Side-chain replacements in an antibody Fv directed at a Pseudoalteromonas DUF6916 protein

The starting design was an antibody Fv modelled against several strands and adjoining loops of its target, a DUF6916 domain-containing protein from Pseudoalteromonas. Nothing was measured experimentally; all structures and binding effects were predicted by computation.

Target sequence: MEKYTFENLKSIEGQPLEIKSPDYQASLQISEVTYSPTNNEHWEGYIVYLKNTDTSNVPEQGNYMVSHPELGSVELFMCPNSPSEIEIIFSRKKVLNEP

Starting design: VH: EVQLQQSGAELVKPGASVKLSCTASGFTVTDYFMHWVKQRPEQGLEWIGRINALTGQTKYDPKFQGKATITADTSSNTAYLQLSSLTSEDTAVYYCARDNRFDYWGQGTTLTVSS VL: DIVLTQSQKFMSTSVGDRVSVTCKASQNVMAFLAWYQQKPGQSPKALIYSASNRHSGVPDRFTGSGSGTDFTLTISNVQSEDLAEYFCQQYYSNPYTFGGGTKLEIK

Structure prediction before any mutation:
Amino acid sequence: MEKYTFENLKSIEGQPLEIKSPDYQASLQISEVTYSPTNNEHWEGYIVYLKNTDTSNVPEQGNYMVSHPELGSVELFMCPNSPSEIEIIFSRKKVLNEP
Amino acid sequence: EVQLQQSGAELVKPGASVKLSCTASGFTVTDYFMHWVKQRPEQGLEWIGRINALTGQTKYDPKFQGKATITADTSSNTAYLQLSSLTSEDTAVYYCARDNRFDYWGQGTTLTVSS
Amino acid sequence: DIVLTQSQKFMSTSVGDRVSVTCKASQNVMAFLAWYQQKPGQSPKALIYSASNRHSGVPDRFTGSGSGTDFTLTISNVQSEDLAEYFCQQYYSNPYTFGGGTKLEIK
């Protein structure tokens, strides 16, 4: 999703993202948005960390519909690091740095 | 201070079962995933499975289903690995580790299966 | 299962050198890749998570890079205490799998 840029996600750090799949629904707070420090020369990487306060209901790794009122909806791969911390990793093609 | 203290070395006969323990200090196991990993010189590190200690939900490598049972006891802050129908292939060092990042590891428990 | 191949089983280097340990995944694991150090007689120690993030207390001479299928752990200014075996591990898909390891010898 074009609106799920690093800058836009950083600007809503601390706000919730709505997460949905057939078997899972939650509102998870963005706890941190950070660049991945290493990418190949063609790709920009950044990571969104989500806080899960209901540790009895932890999403499996996989694809989820992620929504925010300002950014819209997009399907993203999420992976739990722990019952309380979920990770979304973004890889976007570097256009401005290549051409 | 986070620590994972594993039970002592085991020498067991083929066909028996064994239950290894991993006791956490410095954190509460119900807040984390707890994993078990097998290490043999020729086969390296193999993930056995994990438990969410709060819910009891487990995931296993299919190669270990039927062989391994992971449980947890929240009152003692301890995760367990039970291995059944032991064979020489089960001779290994077994580690517990915390979370999907494996940020802390126990000291390992050596299991020897010998006639 | 996702196979992680560490093509160099052994590497030899000297104090002060720069060495790179490689890991190739059989499928895209995005950046859900970790690196561990295991010194002789010890349990593994976490070095890197999310391909490039150092765990707390890990010296900055350890750097991780890569995404997708090709990953590298670079040790700059190698120290004598870096004598160890280094493993990559993916946590993108179950079952979690480890690379076969790379033993680093310090001359």

Residues were numbered sequentially along each chain, without an antibody numbering scheme. Light M30, A31, F32, Y91 and Y92 covered a hydrophobic patch formed by target F77, C79 and I89. In CDR-H3, heavy N100 hydrogen-bonded to the backbone of target P80 and N81, and heavy R101 formed salt bridges with target E85 and E87. Heavy F33 rested on target S82 and P83. CDR-H2 met the loop carrying target T55 and S56, with heavy R50 and K59 both paired with target E60. Each variant was compared with the parent sequence, meaning the best design up to that point.

1. Heavy N100Q was predicted to weaken binding and was not kept. Glutamine, longer by a methylene group, reached target C79 and preserved the backbone pairing with target N81, but lost the hydrogen bond to target P80. Light N94 also lost its bond to target Q61. In this background, the shorter amide may have been better placed.

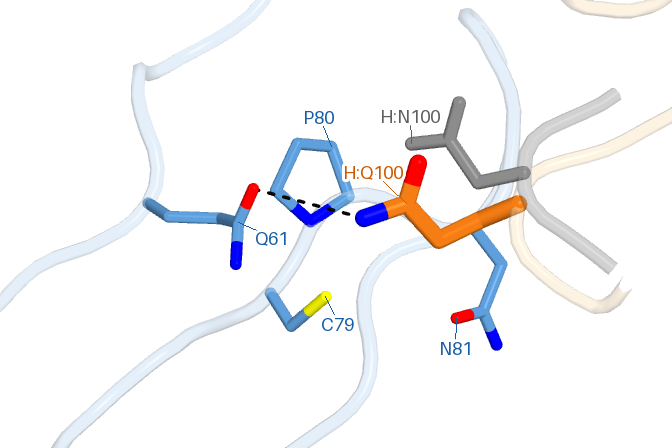
Heavy N100Q near target Q61, C79, P80 and N81, with the old side chain gray, the new one orange and target residues blue. These views use one predicted model apiece and draw its polar contacts as dashes; the text counts only contacts that most of the models share.

2. Heavy Y32R with light Y92F gave a better predicted binder, which became the parent sequence. Heavy R32, like the tyrosine before it, only grazed target P83. Light F92 stayed against target F77, so that contact did not require the hydroxyl. These nearly unchanged contacts did not explain the gain, and neither replacement could be credited alone.

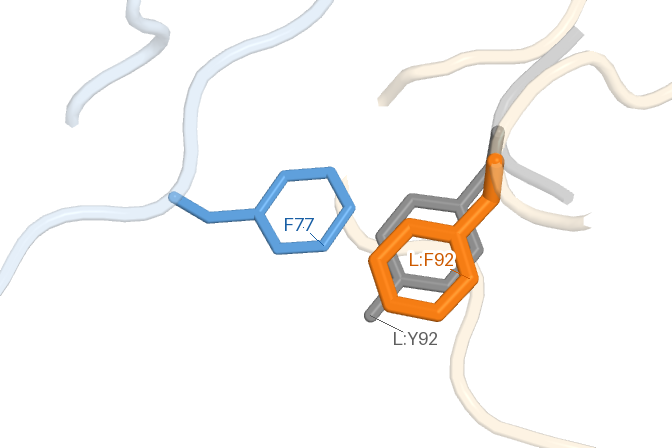
Light Y92F beside target F77.

3. Heavy K59N with light Y91L was inferior by the score. The short, neutral asparagine gave up the salt bridge to target E60, and the leucine no longer lay against target C79 as the aromatic ring had. Hydrogen bonds to target T55 and Q61 disappeared elsewhere. Any of these losses could have contributed.

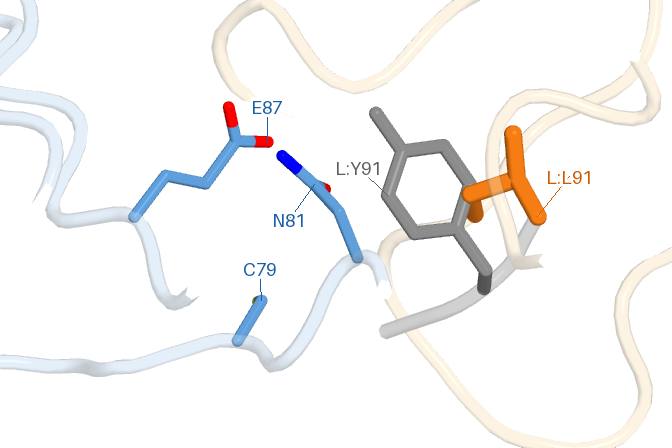
Light Y91L with target C79, N81 and E87.

4. Light F32N/S52T was a poorer predicted binder. Light F32 had spanned target F77, C79 and I89, whereas asparagine only brushed the first two. Light T52 lost the contact that serine had made with target P37. A small polar amide probably covered the hydrophobic patch poorly, although its effect was not isolated.

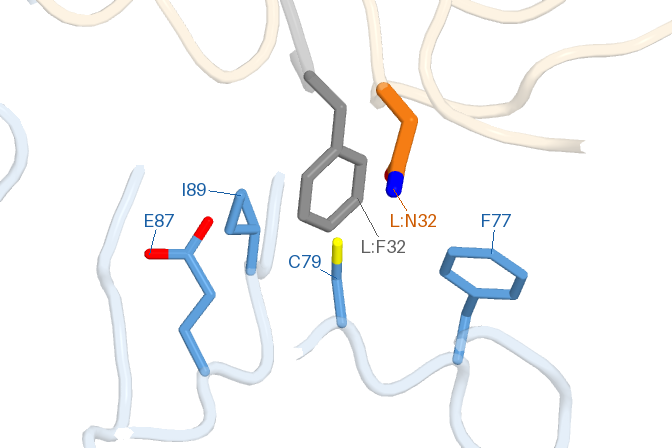
Light F32N with target F77, C79, E87 and I89.

5. Heavy D31Y/F33A/T55F was predicted to weaken binding greatly. In the parent sequence, heavy F33 lay on target S82 and P83, heavy T55 met target S56, and heavy D31 was peripheral. The variant could not be placed reliably, so its contacts were unknown. Removing one ring and adding two others may have spoiled the fit.

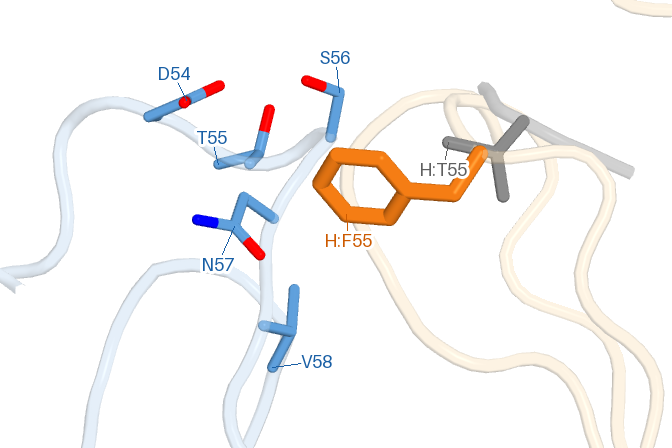
Heavy T55F, laid onto the pose of the parent sequence, with target D54, T55, S56, N57 and V58.

6. Heavy N100G with light F92L scored as inferior to the parent sequence. Glycine kept the backbone pairing with target N81 but, lacking a side chain, lost the bond to target P80. Leucine still met target F77, and its backbone bonded to target Q61. The new contacts apparently did not offset the losses, which included the bond from light S50 to target E87.

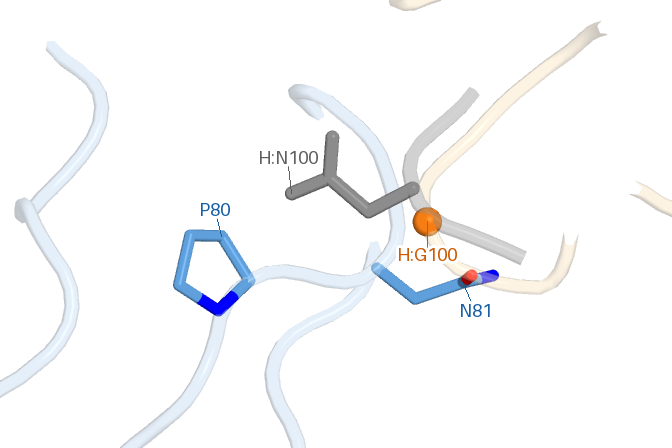
Heavy N100G beside target P80 and N81.

7. Heavy N100W with light F92G/N94S produced a far poorer predicted binder. The original residues had engaged target P80, N81, F77 and Q61, and no dependable binding geometry emerged without them. Crowding by tryptophan and loss of the ring over target F77 were plausible but unconfirmed causes.

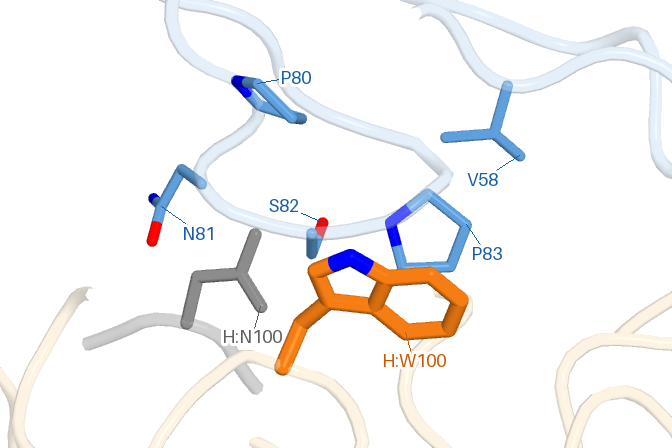
Heavy N100W with target V58, P80, N81, S82 and P83.

8. Light S52G was predicted to strengthen binding and was carried forward. Serine had rested against target P37, whereas glycine only skimmed target P37 and T38. The benefit therefore came without any added contact. Glycine may have given this target loop more room, or let CDR-L2 adopt a more favorable backbone conformation.

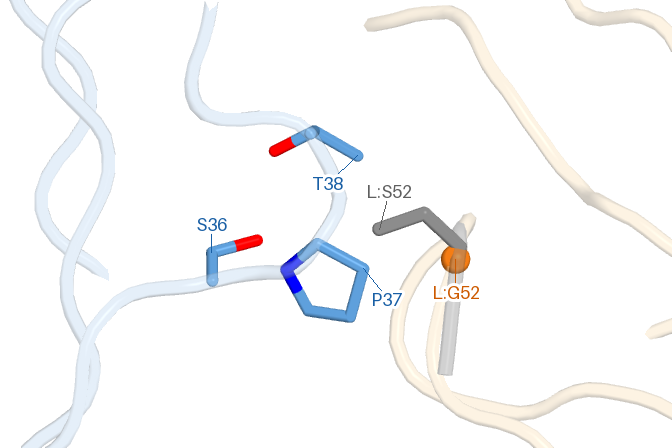
Light S52G beside target S36, P37 and T38.

9. With heavy N52G/D99G, predicted binding weakened sharply. Heavy N52 had hydrogen-bonded to the backbone of target T55, and heavy D99 had lain against target S82. The variant's position on the target was uncertain. Besides removing these side chains, the glycines may have loosened two binding loops at once.

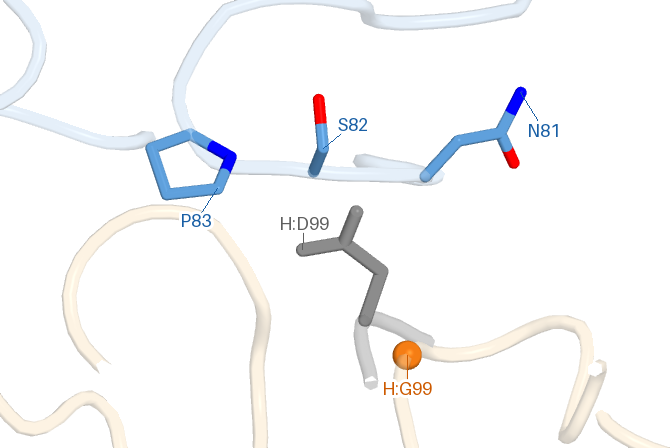
Heavy D99G with target N81, S82 and P83.

10. Heavy N100Q with light M30Q/G52A was inferior by the score. Heavy Q100 again lacked the bond to target P80, and light Q30 scarcely reached target F77, where methionine had packed. Light A52 added contact with target P37 and T38, while light N94 lost its bond to target Q61. The decline could not be assigned to one replacement.

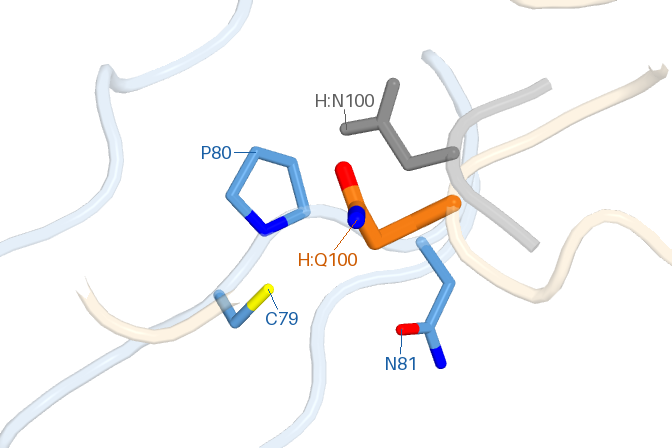
Heavy N100Q with target C79, P80 and N81.

11. Heavy K59H/R101H left predicted binding essentially unchanged, and the parent sequence was retained. Salt bridges to target E60, E85 and E87 gave way to hydrogen bonds from heavy H59 to target E60 and from heavy H101 to target N81. Polar contacts seemed able to stand in for the charge pairs, although opposing effects could have cancelled.

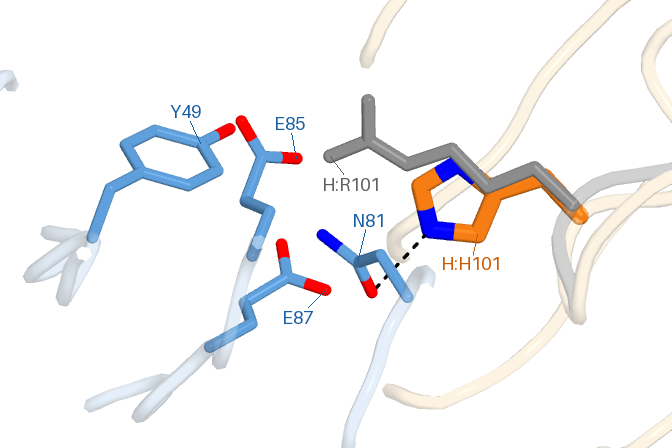
Heavy R101H with target Y49, N81, E85 and E87.

12. Heavy N100Q with light G52A/N94L was a much poorer predicted binder. Glutamine exchanged target P80 for C79, and alanine pressed on target P37 and T38. Leucine, whose side chain cannot hydrogen-bond, lost target Q61 and found no stable partner. Relative to variant 10, the steeper decline could have reflected either light N94L or the absence of light M30Q.

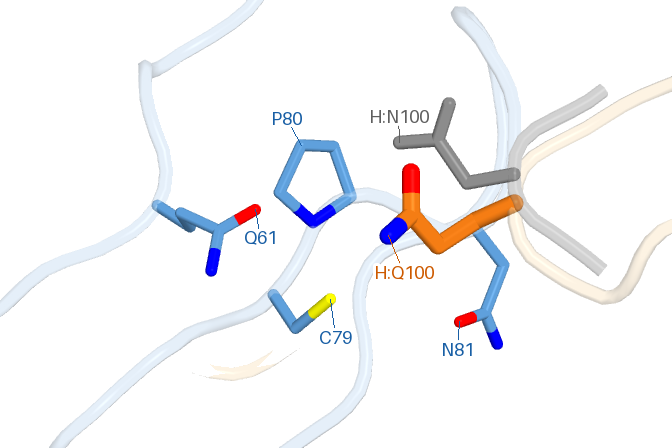
Heavy N100Q with target Q61, C79, P80 and N81.

13. Heavy R32L with light Y91P was far inferior by the score. Heavy R32 had been marginal to the interface, whereas light Y91 had contacted target C79. No trustworthy complex was obtained. Proline removes the aromatic ring and restricts the backbone, so it may have distorted CDR-L3, but it was not tested alone.

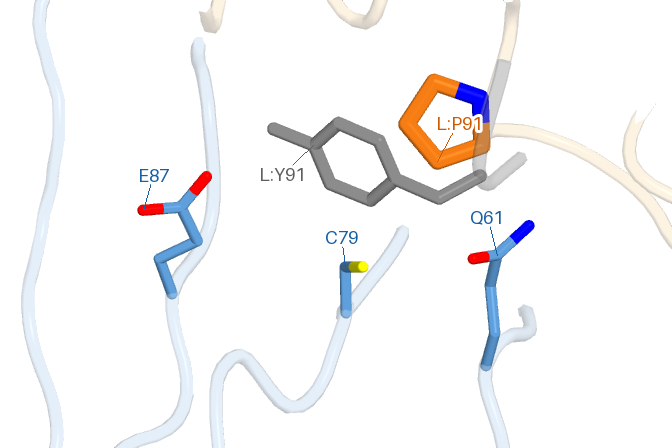
Light Y91P with target Q61, C79 and E87.

14. Light G52S/N94E was predicted to weaken binding. The restored serine hydrogen-bonded to target S36 and T38 and lay closer against that loop, while glutamate lost the bond to target Q61. Serine had already scored below glycine here, so the reversal probably contributed. A long acidic side chain near target E60 may have added to the cost.

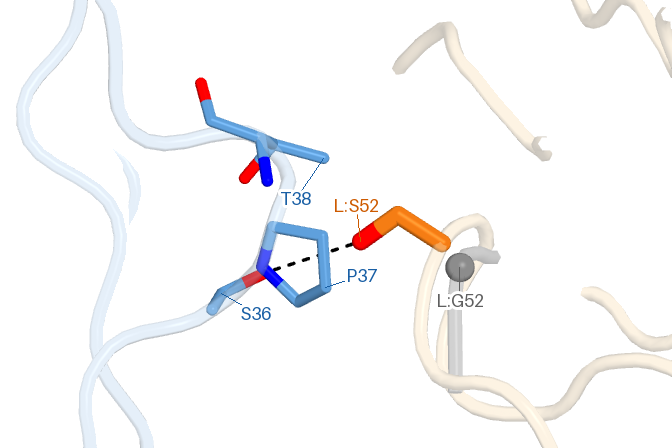
Light G52S beside target S36, P37 and T38.

15. Heavy N100Q with light M30Q/Y96L was superior by the score, and all three replacements entered the parent sequence. Heavy Q100 traded target P80 for C79 while holding target N81, which heavy F33 now also contacted. Light Q30 lay against target F77, and light L96 remained as marginal to target Q61 as tyrosine had been. Variant 10 had shared the first two replacements, which pointed to light L96, the retention of light G52, or both. The contacts offered no clear mechanism.

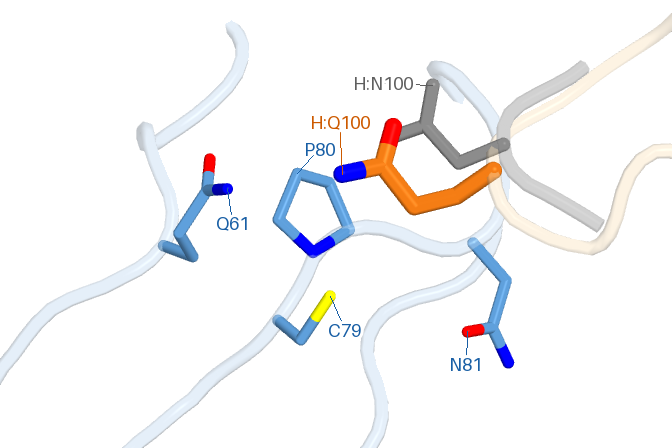
Heavy N100Q near target Q61, C79, P80 and N81.

16. Light N94D made no appreciable difference to predicted binding and was not adopted. Aspartate, similar in size to asparagine, preserved the hydrogen bond to target Q61, although heavy-chain packing against target E60 and C79 lapsed. Reach may have mattered more than charge at this position.

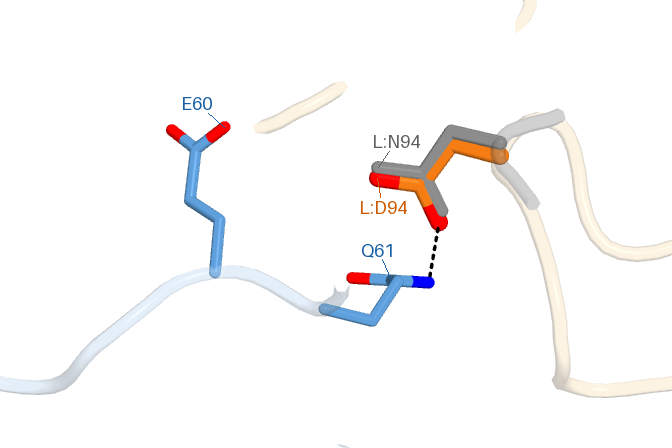
Light N94D beside target E60 and Q61.

17. Light N94L/L96V scored about level with the parent sequence, which was kept. Light L94 packed against target Q61 in place of the hydrogen bond, and light V96 made no persistent contact. The bond thus appeared dispensable in this background, where leucine found a contact that it had lacked in variant 12.

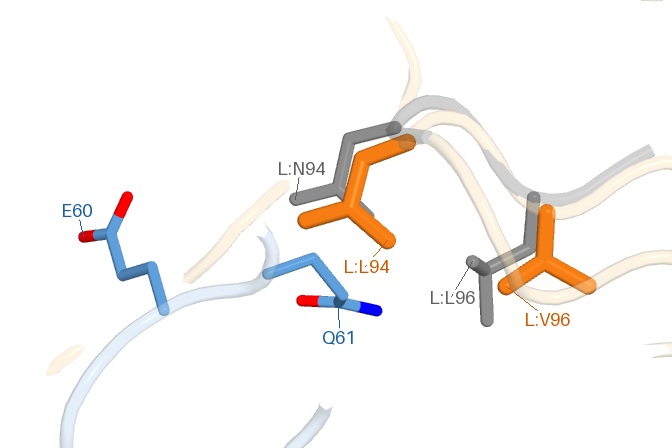
Light N94L/L96V beside target E60 and Q61.

18. Heavy R32Y with light G52S, both reversions to starting residues, was predicted to weaken binding severely. Heavy Y32 stayed at the fringe near target P83, as arginine had, and light S52 gained a hydrogen bond to target S36. The contacts did not account for so large a decline. Its direction agreed with variant 8, but the share due to heavy R32Y remained unresolved.

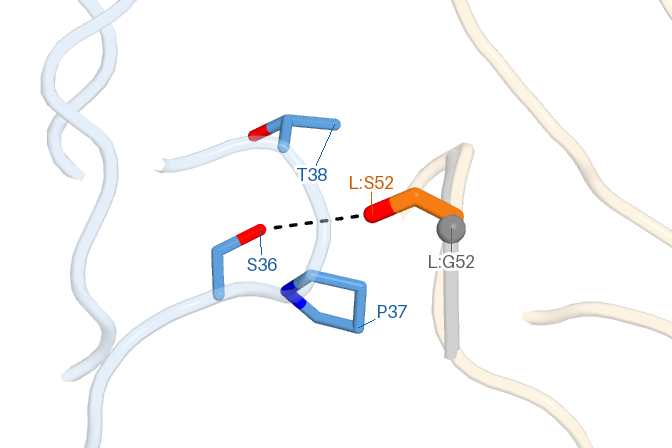
Light G52S with target S36, P37 and T38.

The best design was variant 15, which carried heavy Y32R/N100Q and light M30Q/S52G/Y92F/Y96L. It was a far better predicted binder than the starting design, and its interface was modelled with confidence.

Final design: VH: EVQLQQSGAELVKPGASVKLSCTASGFTVTDRFMHWVKQRPEQGLEWIGRINALTGQTKYDPKFQGKATITADTSSNTAYLQLSSLTSEDTAVYYCARDQRFDYWGQGTTLTVSS VL: DIVLTQSQKFMSTSVGDRVSVTCKASQNVQAFLAWYQQKPGQSPKALIYSAGNRHSGVPDRFTGSGSGTDFTLTISNVQSEDLAEYFCQQYFSNPLTFGGGTKLEIK

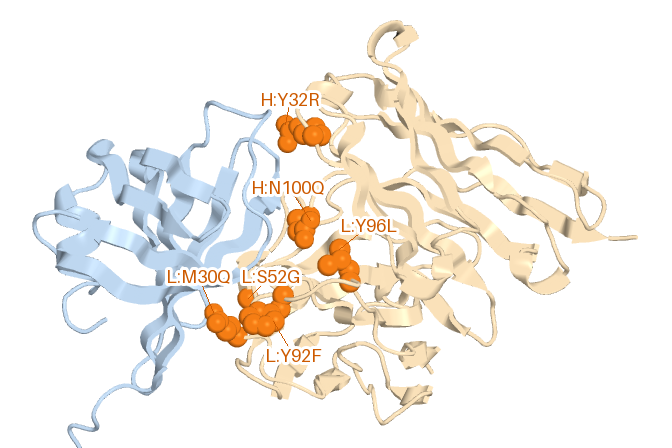
The whole final complex, with the target pale blue, the binder pale orange and side chains that differ from the start as orange spheres.

Overall, the predictions favored aromatic cover for target F77, C79 and I89, supplied by light F32, Y91 and F92, and a further ring, heavy F33, over target P80 to P83. Every variant that removed one of these rings scored lower, though always alongside other replacements. Heavy position 100 paired with the backbone of target N81 and suited an amide side chain: asparagine was preferred in the direct comparison, and glutamine advanced only together with light M30Q/Y96L. Heavy N52, L54 and T55 held the loop at target T55 and S56.

At the edges, the predictions favored glycine at light position 52, even though serine could make more contacts. Heavy R32 and light L96 accompanied gains while hardly meeting the target. There was more latitude opposite target E60, E85 and E87, where heavy K59 and R101 could jointly become histidine, and opposite target Q61, where light position 94 accepted aspartate or, in one background, leucine. The replacements to avoid, judged mostly from combined variants, were those that stripped the central rings, put tryptophan at heavy position 100 or proline at light position 91, reduced heavy N52 and D99 together to glycine, or returned a side chain to light position 52.